The surface our nanobody covers combines a hydrophobic patch of valine, methionine and isoleucine with a tyrosine and several polar or charged side chains. It belongs to the PTS sugar transporter subunit IIA of Atopococcus tabaci. The structures and binding effects we discuss are computed, so experiments might tell a different story.

Here is the target: MEQKRGSYSMKQEGHESFSIKAAVGGVMIPIEDVRDEVFSQKMVGDGFAIEPESNDIVAPVSGTLIRIAETGHAFYIQLNQHLKVMVHVGINTLMLKGEGFHTEWEAGMPVEAGETLVTVDRDMLEEKGYNPVISVVVIDNAPGTYQYVFHENGPVKAGESVALELYGTKES

And here is the starting nanobody: QVQLQESGGGLVQPGGSLRLSCAASGDLSDFLLMGWYRQSPGKQRELVATIDSLFGTKHVYSVKGRFTISRENAKNAWYLQMNSLKPEDTGVYYCHAITFDGGLSWGQGTQVTVSS

Folding the sequences together gives this model.
Amino acid sequence: MEQKRGSYSMKQEGHESFSIKAAVGGVMIPIEDVRDEVFSQKMVGDGFAIEPESNDIVAPVSGTLIRIAETGHAFYIQLNQHLKVMVHVGINTLMLKGEGFHTEWEAGMPVEAGETLVTVDRDMLEEKGYNPVISVVVIDNAPGTYQYVFHENGPVKAGESVALELYGTKES
Amino acid sequence: QVQLQESGGGLVQPGGSLRLSCAASGDLSDFLLMGWYRQSPGKQRELVATIDSLFGTKHVYSVKGRFTISRENAKNAWYLQMNSLKPEDTGVYYCHAITFDGGLSWGQGTQVTVSS
Repeated sequence: MEQKRGSYSMKQEGHESFSIKAAVGGVMIPIEDVRDEVFSQKMVGDGFAIEPESNDIVAPVSGTLIRIAETGHAFYIQLNQHLKVMVHVGINTLMLKGEGFHTEWEAGMPVEAGETLVTVDRDMLEEKGYNPVISVVVIDNAPGTYQYVFHENGPVKAGESVALELYGTKES
Repeated sequence: QVQLQESGGGLVQPGGSLRLSCAASGDLSDFLLMGWYRQSPGKQRELVATIDSLFGTKHVYSVKGRFTISRENAKNAWYLQMNSLKPEDTGVYYCHAITFDGGLSWGQGTQVTVSS
């Protein structure tokens, strides 16, 4: 009997489900604890954040990169017609105008969970007074269609630890 | 730096209508979200309606069926049409926008008062 049976049986009603992984190694915290109201007030959507302990930010989920901020600090991954995931590096880091961010990705490219999106010079960010927290936010245009199940906060490994699971529901 | 300016608030009787406008200094194609919050006396600011540029759709929360959000790209503006107004709709209405770069902008607010 396959190990996958127990963890994936909820998909059997024909709705998609997604596992959203940690985008960086570090400490997972609730999105409400991010010190920026765009994230803490869920103005873009619900999600989680990570206080990073490494510099490589990976795709938390497979999909299509539909948009990348010109300065390399924000990535938008489309999962399906209803769901997109934003990966945002830091707070107010657009003000760095790309300094400290290195990416070779372009909009339109497919990406697999665990692939490095951007490498961030966290020491430089902190020296300049920027918070390097990583926010992973679900942009959901069909609220009530997916059940959000957050995993326990605390230590996580990039591309390995599941942070958030989205389960399709029968209710529309 | 994006600047937002509301207009269209005022005094209206219950059952009446108002149309709020928000003019932006930037191109609407740079906005991930654009919409409206309101704050009633003694209460926290609450979301009223948004447009999500990635989906090209309107997103109306607690006032579904009475308020409609729309945008006009040529004028760098979006609107809140408020119908069937009730006294509980009284408050200061703020337009807001979030760019794809994560930048948040607010207008200065426009007063809407619904009373007989």

We number residues sequentially along each chain, without an antibody numbering scheme. Every substitution is in the binder, and each variant is built from and compared with the current lead, initially this starting design.

## Valine at 54

We begin in CDR2 with L54V, which is predicted to bind more weakly. Leucine rests against the target's I66, Y76 and K84, whereas valine keeps only K84. The shorter side chain probably cannot span these strand residues, so we keep leucine.

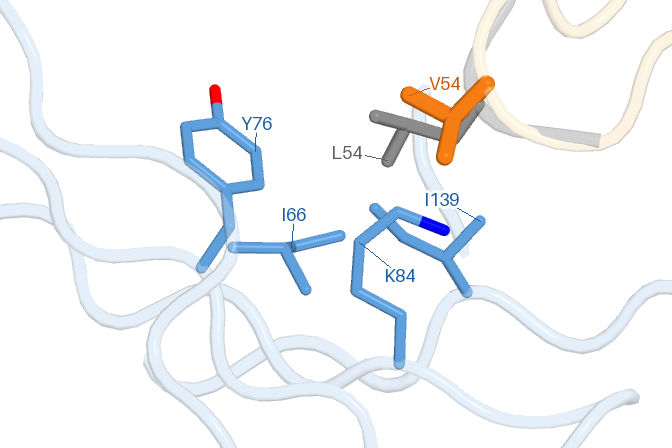
L54V is shown with the old side chain in gray, the new one in orange, and target residues I66, Y76, K84 and I139 in blue. These views use one predicted model apiece and draw its polar contacts as dashes; the description keeps to bonds found in a majority of the models.

## Tyrosine at 32

In CDR1, L32Y ranks far worse. The leucine lies against the target's V44 and Y76, and with tyrosine there is no reliable model of the complex. The larger ring may not fit, though we have no new contacts to confirm that.

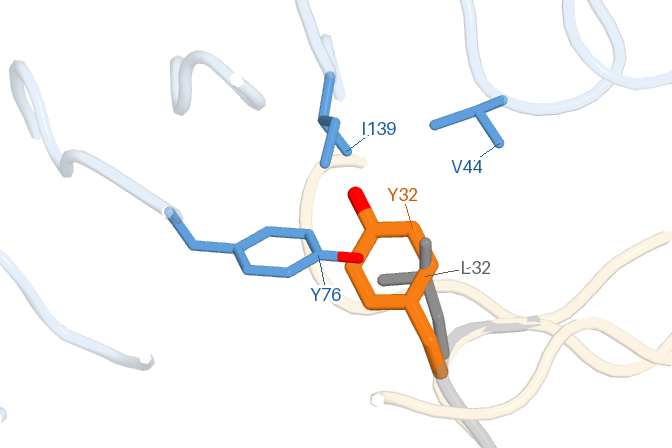
L32Y is laid onto the earlier design's pose, beside target residues V44, Y76 and I139.

## Isoleucine at 55

Back in CDR2, F55I is predicted to be harmful. Phenylalanine contacts the target's Q81, H82, K84, I139 and N141, while isoleucine only grazes K84 and N141. Being hydrophobic is apparently not enough to replace the ring.

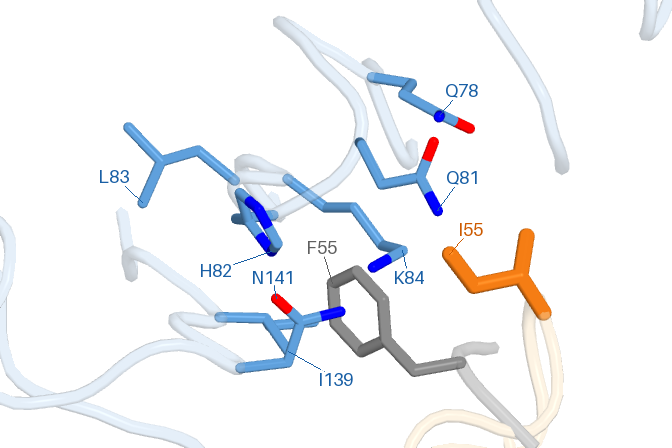
F55I appears among target residues including Q81, H82, K84, I139 and N141.

## Isoleucine at 100

Moving to CDR3, F100I is predicted to bind far worse. Phenylalanine leans on the target's R67 and Y76, and its backbone forms a hydrogen bond to Y76. The isoleucine variant cannot be placed with confidence. A flat ring suits arginine and tyrosine neighbours, which may be what a branched chain fails to reproduce.

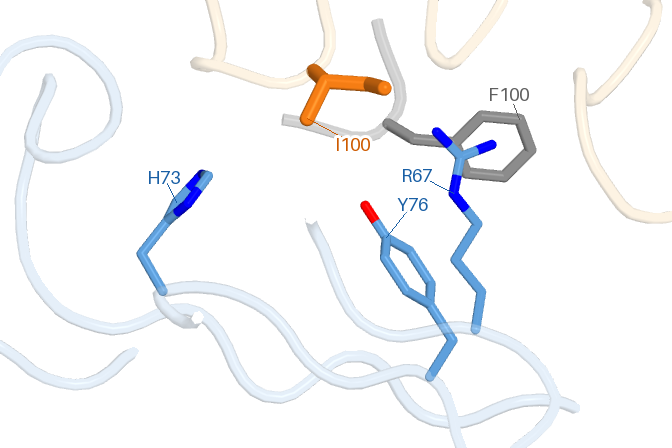
F100I is shown with target residues R67, H73 and Y76.

## Threonine at 55, tryptophan at 100

Together, F55T and F100W rank far worse. Threonine merely brushes the target's Q81, and tryptophan meets I66 and R67 but gives up Y76, hydrogen bond included. The binder's L33 and L54 lose contacts too, although its D52 and H59 gain some. The interface seems to shift broadly, and we cannot blame either substitution alone.

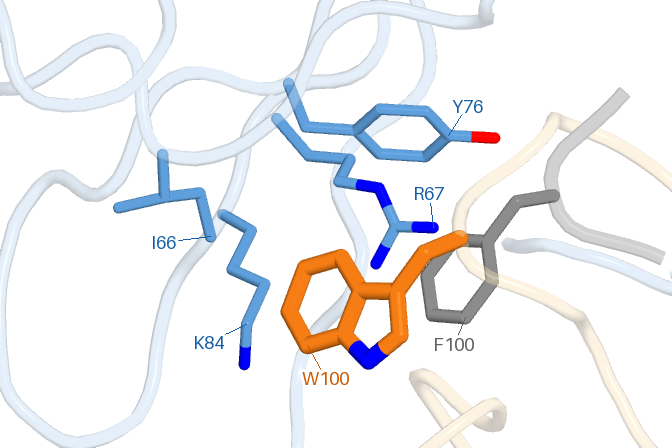
F100W is shown with target residues I66, R67, Y76 and K84.

## Asparagine at 101

D101N removes a negative charge from CDR3 and is predicted to bind worse. Both residues touch the target's H73 and L94 and make a backbone hydrogen bond to H73. The binder's W106 even adds a hydrogen bond to the target's E37, so the contacts do not explain this result.

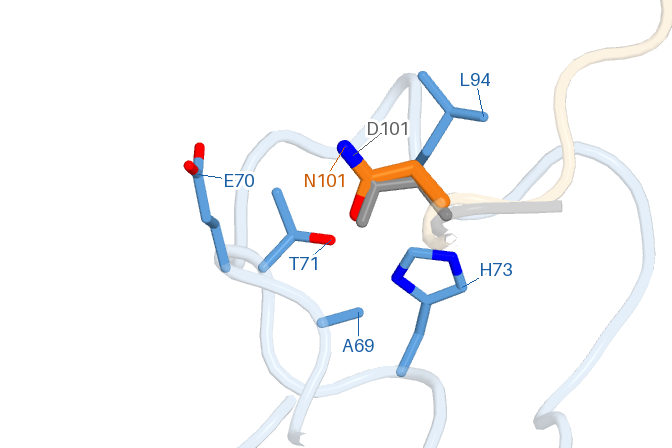
D101N appears with target residues A69, E70, T71, H73 and L94.

## Glutamate at 33

The CDR1 substitution L33E is predicted to be very harmful. Leucine covers the target's V44, and the glutamate variant has no dependable pose. A likely reason is the cost of putting a charge against a hydrophobic surface.

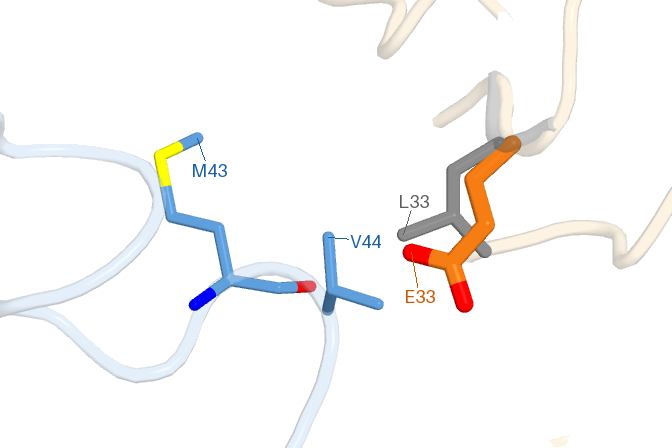
L33E is overlaid on the earlier design's pose, near target residues M43 and V44.

## Phenylalanine at 52

With D52F, in CDR2, the nanobody is predicted to bind more tightly. Aspartate hardly reaches the target's I139, whereas phenylalanine settles against it, plausibly a better partner for a nonpolar side chain. The binder's L54, F55 and I98 lose touch with the target's Y76, H82 and V44, respectively. Even so, this variant becomes the current lead.

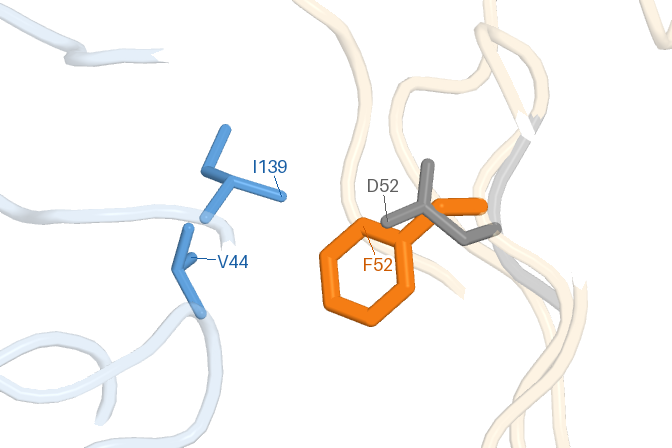
D52F is shown with target residues V44 and I139.

## Phenylalanine at 104

L104F, in CDR3, ranks far worse than our new lead. Leucine nestles among the target's E37, V38 and M43, but phenylalanine retains only V38. The binder's D101 also stops resting against the target's H73, suggesting that the bulkier ring disturbs the loop.

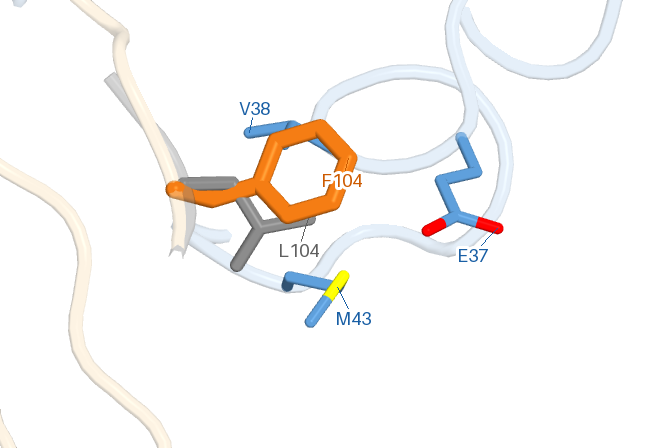
L104F appears beside target residues E37, V38 and M43.

## Glutamate at 54, asparagine at 100

Combining L54E with F100N gives a variant predicted to bind much more weakly. In the lead, L54 meets the target's I66 and K84, and F100 meets R67 and Y76. With both made polar, no trustworthy pose emerges. Lost hydrophobic contact is a plausible cause, but the two effects cannot be separated.

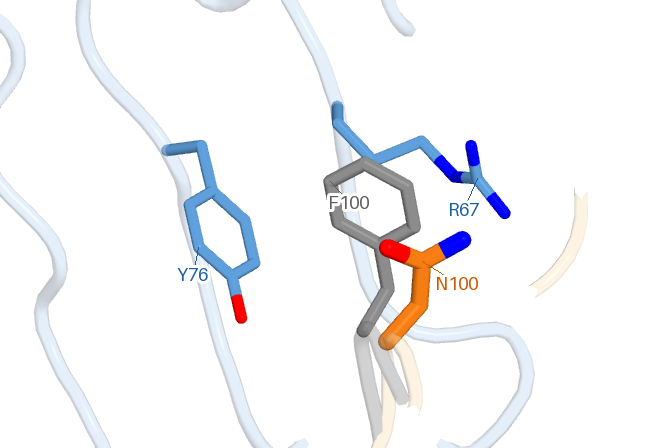
F100N is laid onto the earlier design's pose, with target residues R67 and Y76.

## Tyrosine at 104

L104Y is predicted to bind worse. Like phenylalanine, tyrosine keeps the target's V38, loses E37 and M43, and loosens the binder's D101 from the target's H73. D101 also ends up near a like charge, the target's E70. This site appears to prefer leucine's shape to either ring.

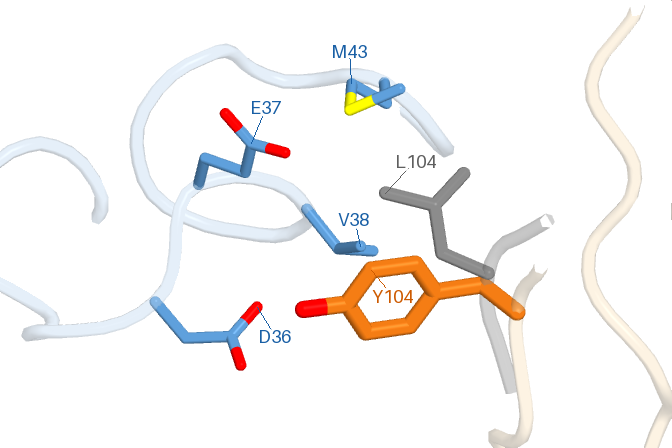
L104Y is shown with target residues D36, E37, V38 and M43.

## Glutamine at 103

Next door, G103Q ranks about the same as the lead. Glutamine lies against the target's L94, which glycine scarcely reaches, and the binder's F55 regains the target's H82. The added contacts bring no clear benefit, so the lead keeps glycine.

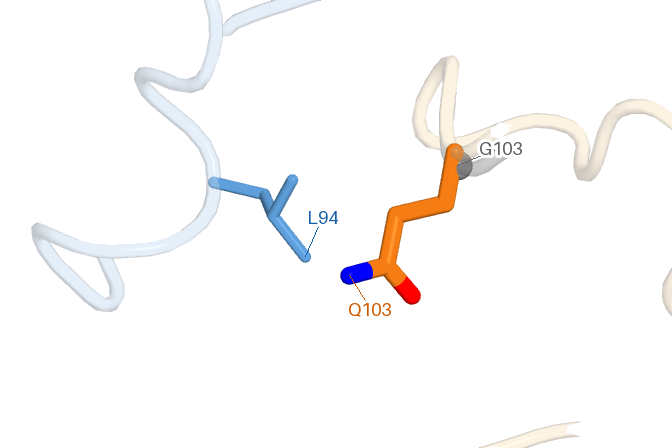
G103Q appears beside target residue L94.

## Threonine at 33, lysine at 100

The pair L33T and F100K is predicted to be very harmful. It replaces the leucine on the target's V44 and the ring on R67 and Y76, leaving the binder's placement uncertain. Lysine might be repelled by R67 and threonine offers less hydrophobic surface, so either or both could be responsible.

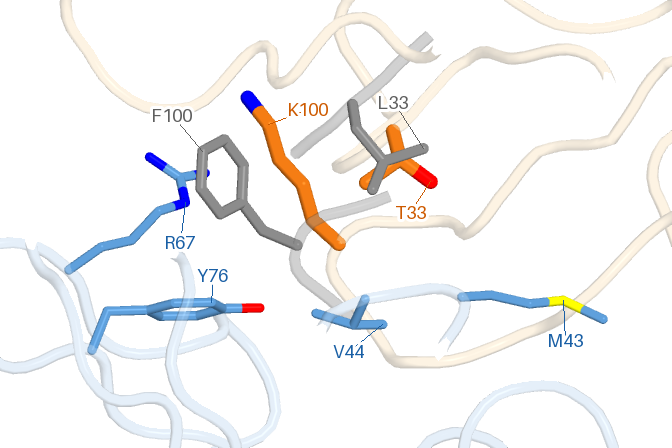
F100K and L33T are shown with target residues M43, V44, R67 and Y76.

## Asparagine at 55

F55N is predicted to be harmless, ranking about level with the lead. The ring's contacts with the target's K84, I139 and N141 give way to a hydrogen bond to N141. The binder's T57 and H59 also reach N141, and H59 meets the target's P143. These gains may offset the lost ring, but the lead stays unchanged.

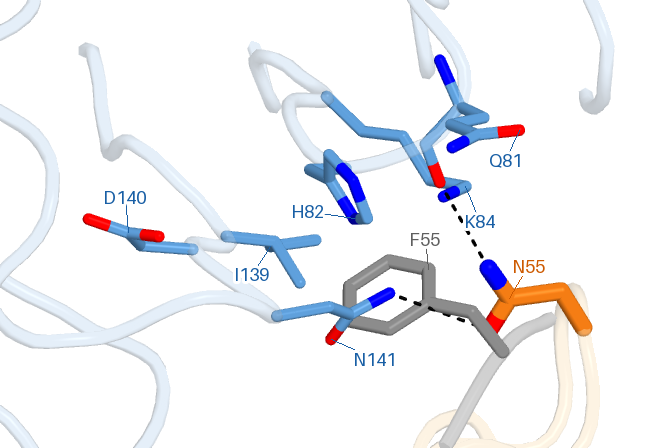
F55N appears among target residues including K84, I139 and N141.

## Alanine at 102

Adding a methyl group to CDR3 through G102A is predicted to be helpful. Glycine skims the target's V38, H88 and L94, and alanine just as lightly skims V38, F39, M86 and H88. Meanwhile, the binder's L54 recovers the target's Y76. Alanine may fill a small gap or steady the loop, and we carry it forward alongside F52.

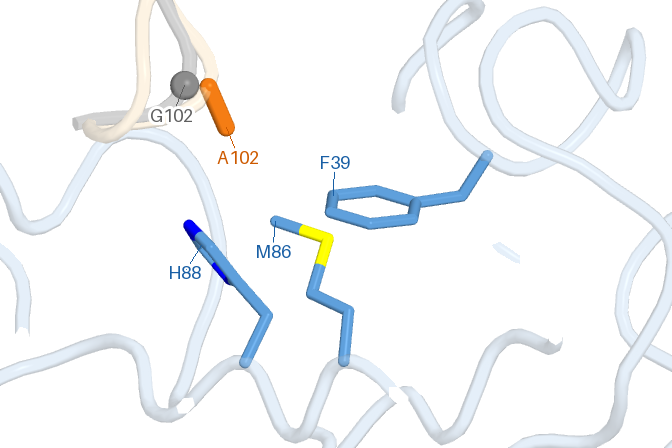
G102A is shown with target residues F39, M86 and H88.

## Phenylalanine at 54, glutamine at 103

The variant with L54F and G103Q is predicted to bind better. Phenylalanine keeps the target's I66, Y76 and K84 and adds I139, glutamine firms up a faint contact with L94, and the binder's A102 settles against the target's F39. Two interactions go: the salt bridge from binder R45 to target E37, and the backbone hydrogen bond from binder D101 to target H73.

G103Q alone makes little difference on an earlier lead, which points toward L54F, but we never see that substitution by itself. Both enter the current lead.

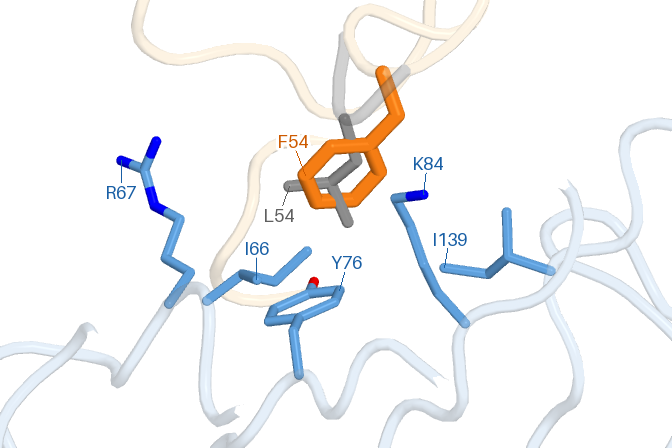
L54F appears with target residues I66, R67, Y76, K84 and I139.

## Tyrosine at 58

K58Y, in CDR2, leaves predicted binding about the same. Neither side chain holds a steady contact with the target, which probably explains the indifference. The binder's Q103 gains a hydrogen bond to the target's N92, but we do not keep the substitution.

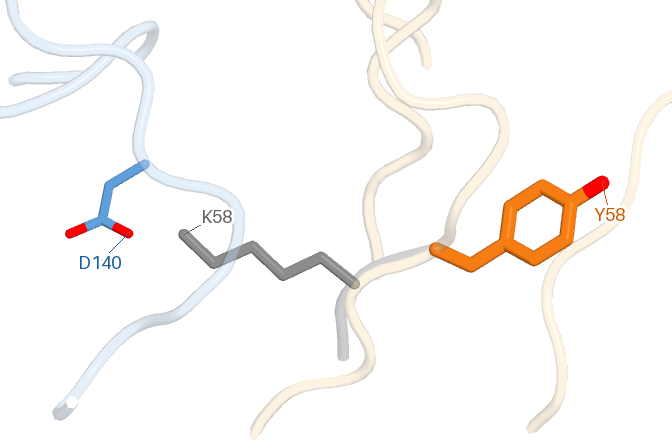
K58Y is shown with target residue D140.

## Lysine at 32, serine at 54

L32K together with F54S ranks far worse. In the lead, L32 covers the target's V44 and Y76, while F54 spans I66, Y76, K84 and I139. The variant yields no reliable pose. A charge and a small polar group presumably suit this largely nonpolar surface poorly, though we cannot divide the blame.

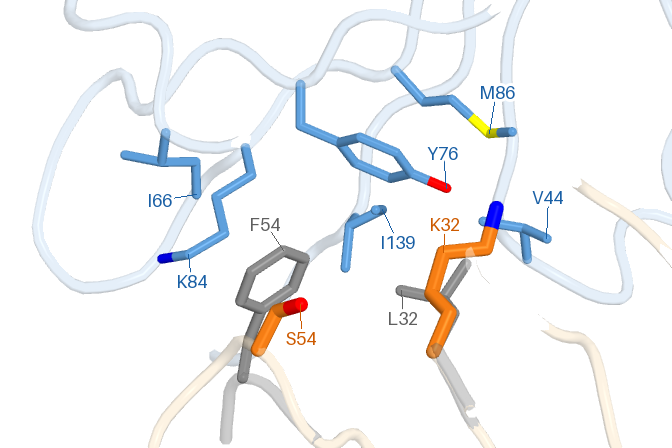
L32K and F54S are overlaid on the earlier design's pose, with target residues including V44, I66, Y76, K84 and I139.

## What the predictions favor

The best design overall carries D52F, L54F, G102A and G103Q. It ranks far better than the start, and its interface is modelled with confidence.

Here is its sequence: QVQLQESGGGLVQPGGSLRLSCAASGDLSDFLLMGWYRQSPGKQRELVATIFSFFGTKHVYSVKGRFTISRENAKNAWYLQMNSLKPEDTGVYYCHAITFDAQLSWGQGTQVTVSS

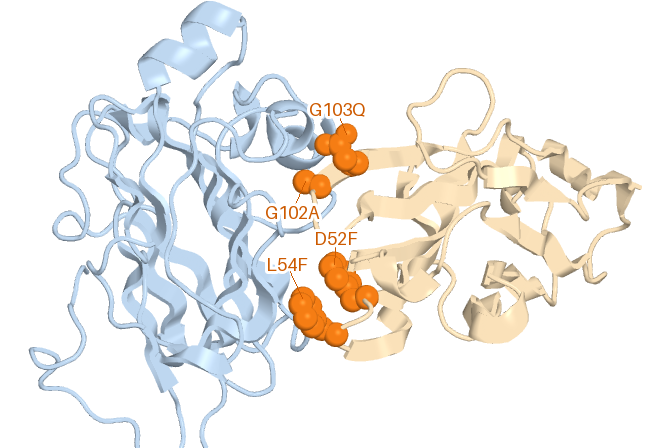
The final complex shows the target in pale blue, the binder in pale orange, and side chains that differ from the start as orange spheres.

So what does this target want? The predictions favor hydrophobic side chains of matching shape. In CDR1, that means leucines at 32 and 33 over the target's V44. In CDR2, it means phenylalanines at 52 and 54 around the target's I139, with 54 extending across I66, Y76 and K84. Position 55 accepts phenylalanine or, with F52 present, a hydrogen-bonding asparagine.

In CDR3, they favor phenylalanine at 100 against the target's R67 and Y76, aspartate over asparagine at 101, alanine at 102 and leucine at 104, with room for glutamine at 103. The binder's Y37, I98 and W106 also cover the target's M43, although no variant tests them.

The predictions argue against tyrosine at 32, a ring at 104, valine at 54, and isoleucine at 55 or 100. They also discourage charged or small polar residues at 32, 33, 54 and 100, though only glutamate at 33 is tested alone.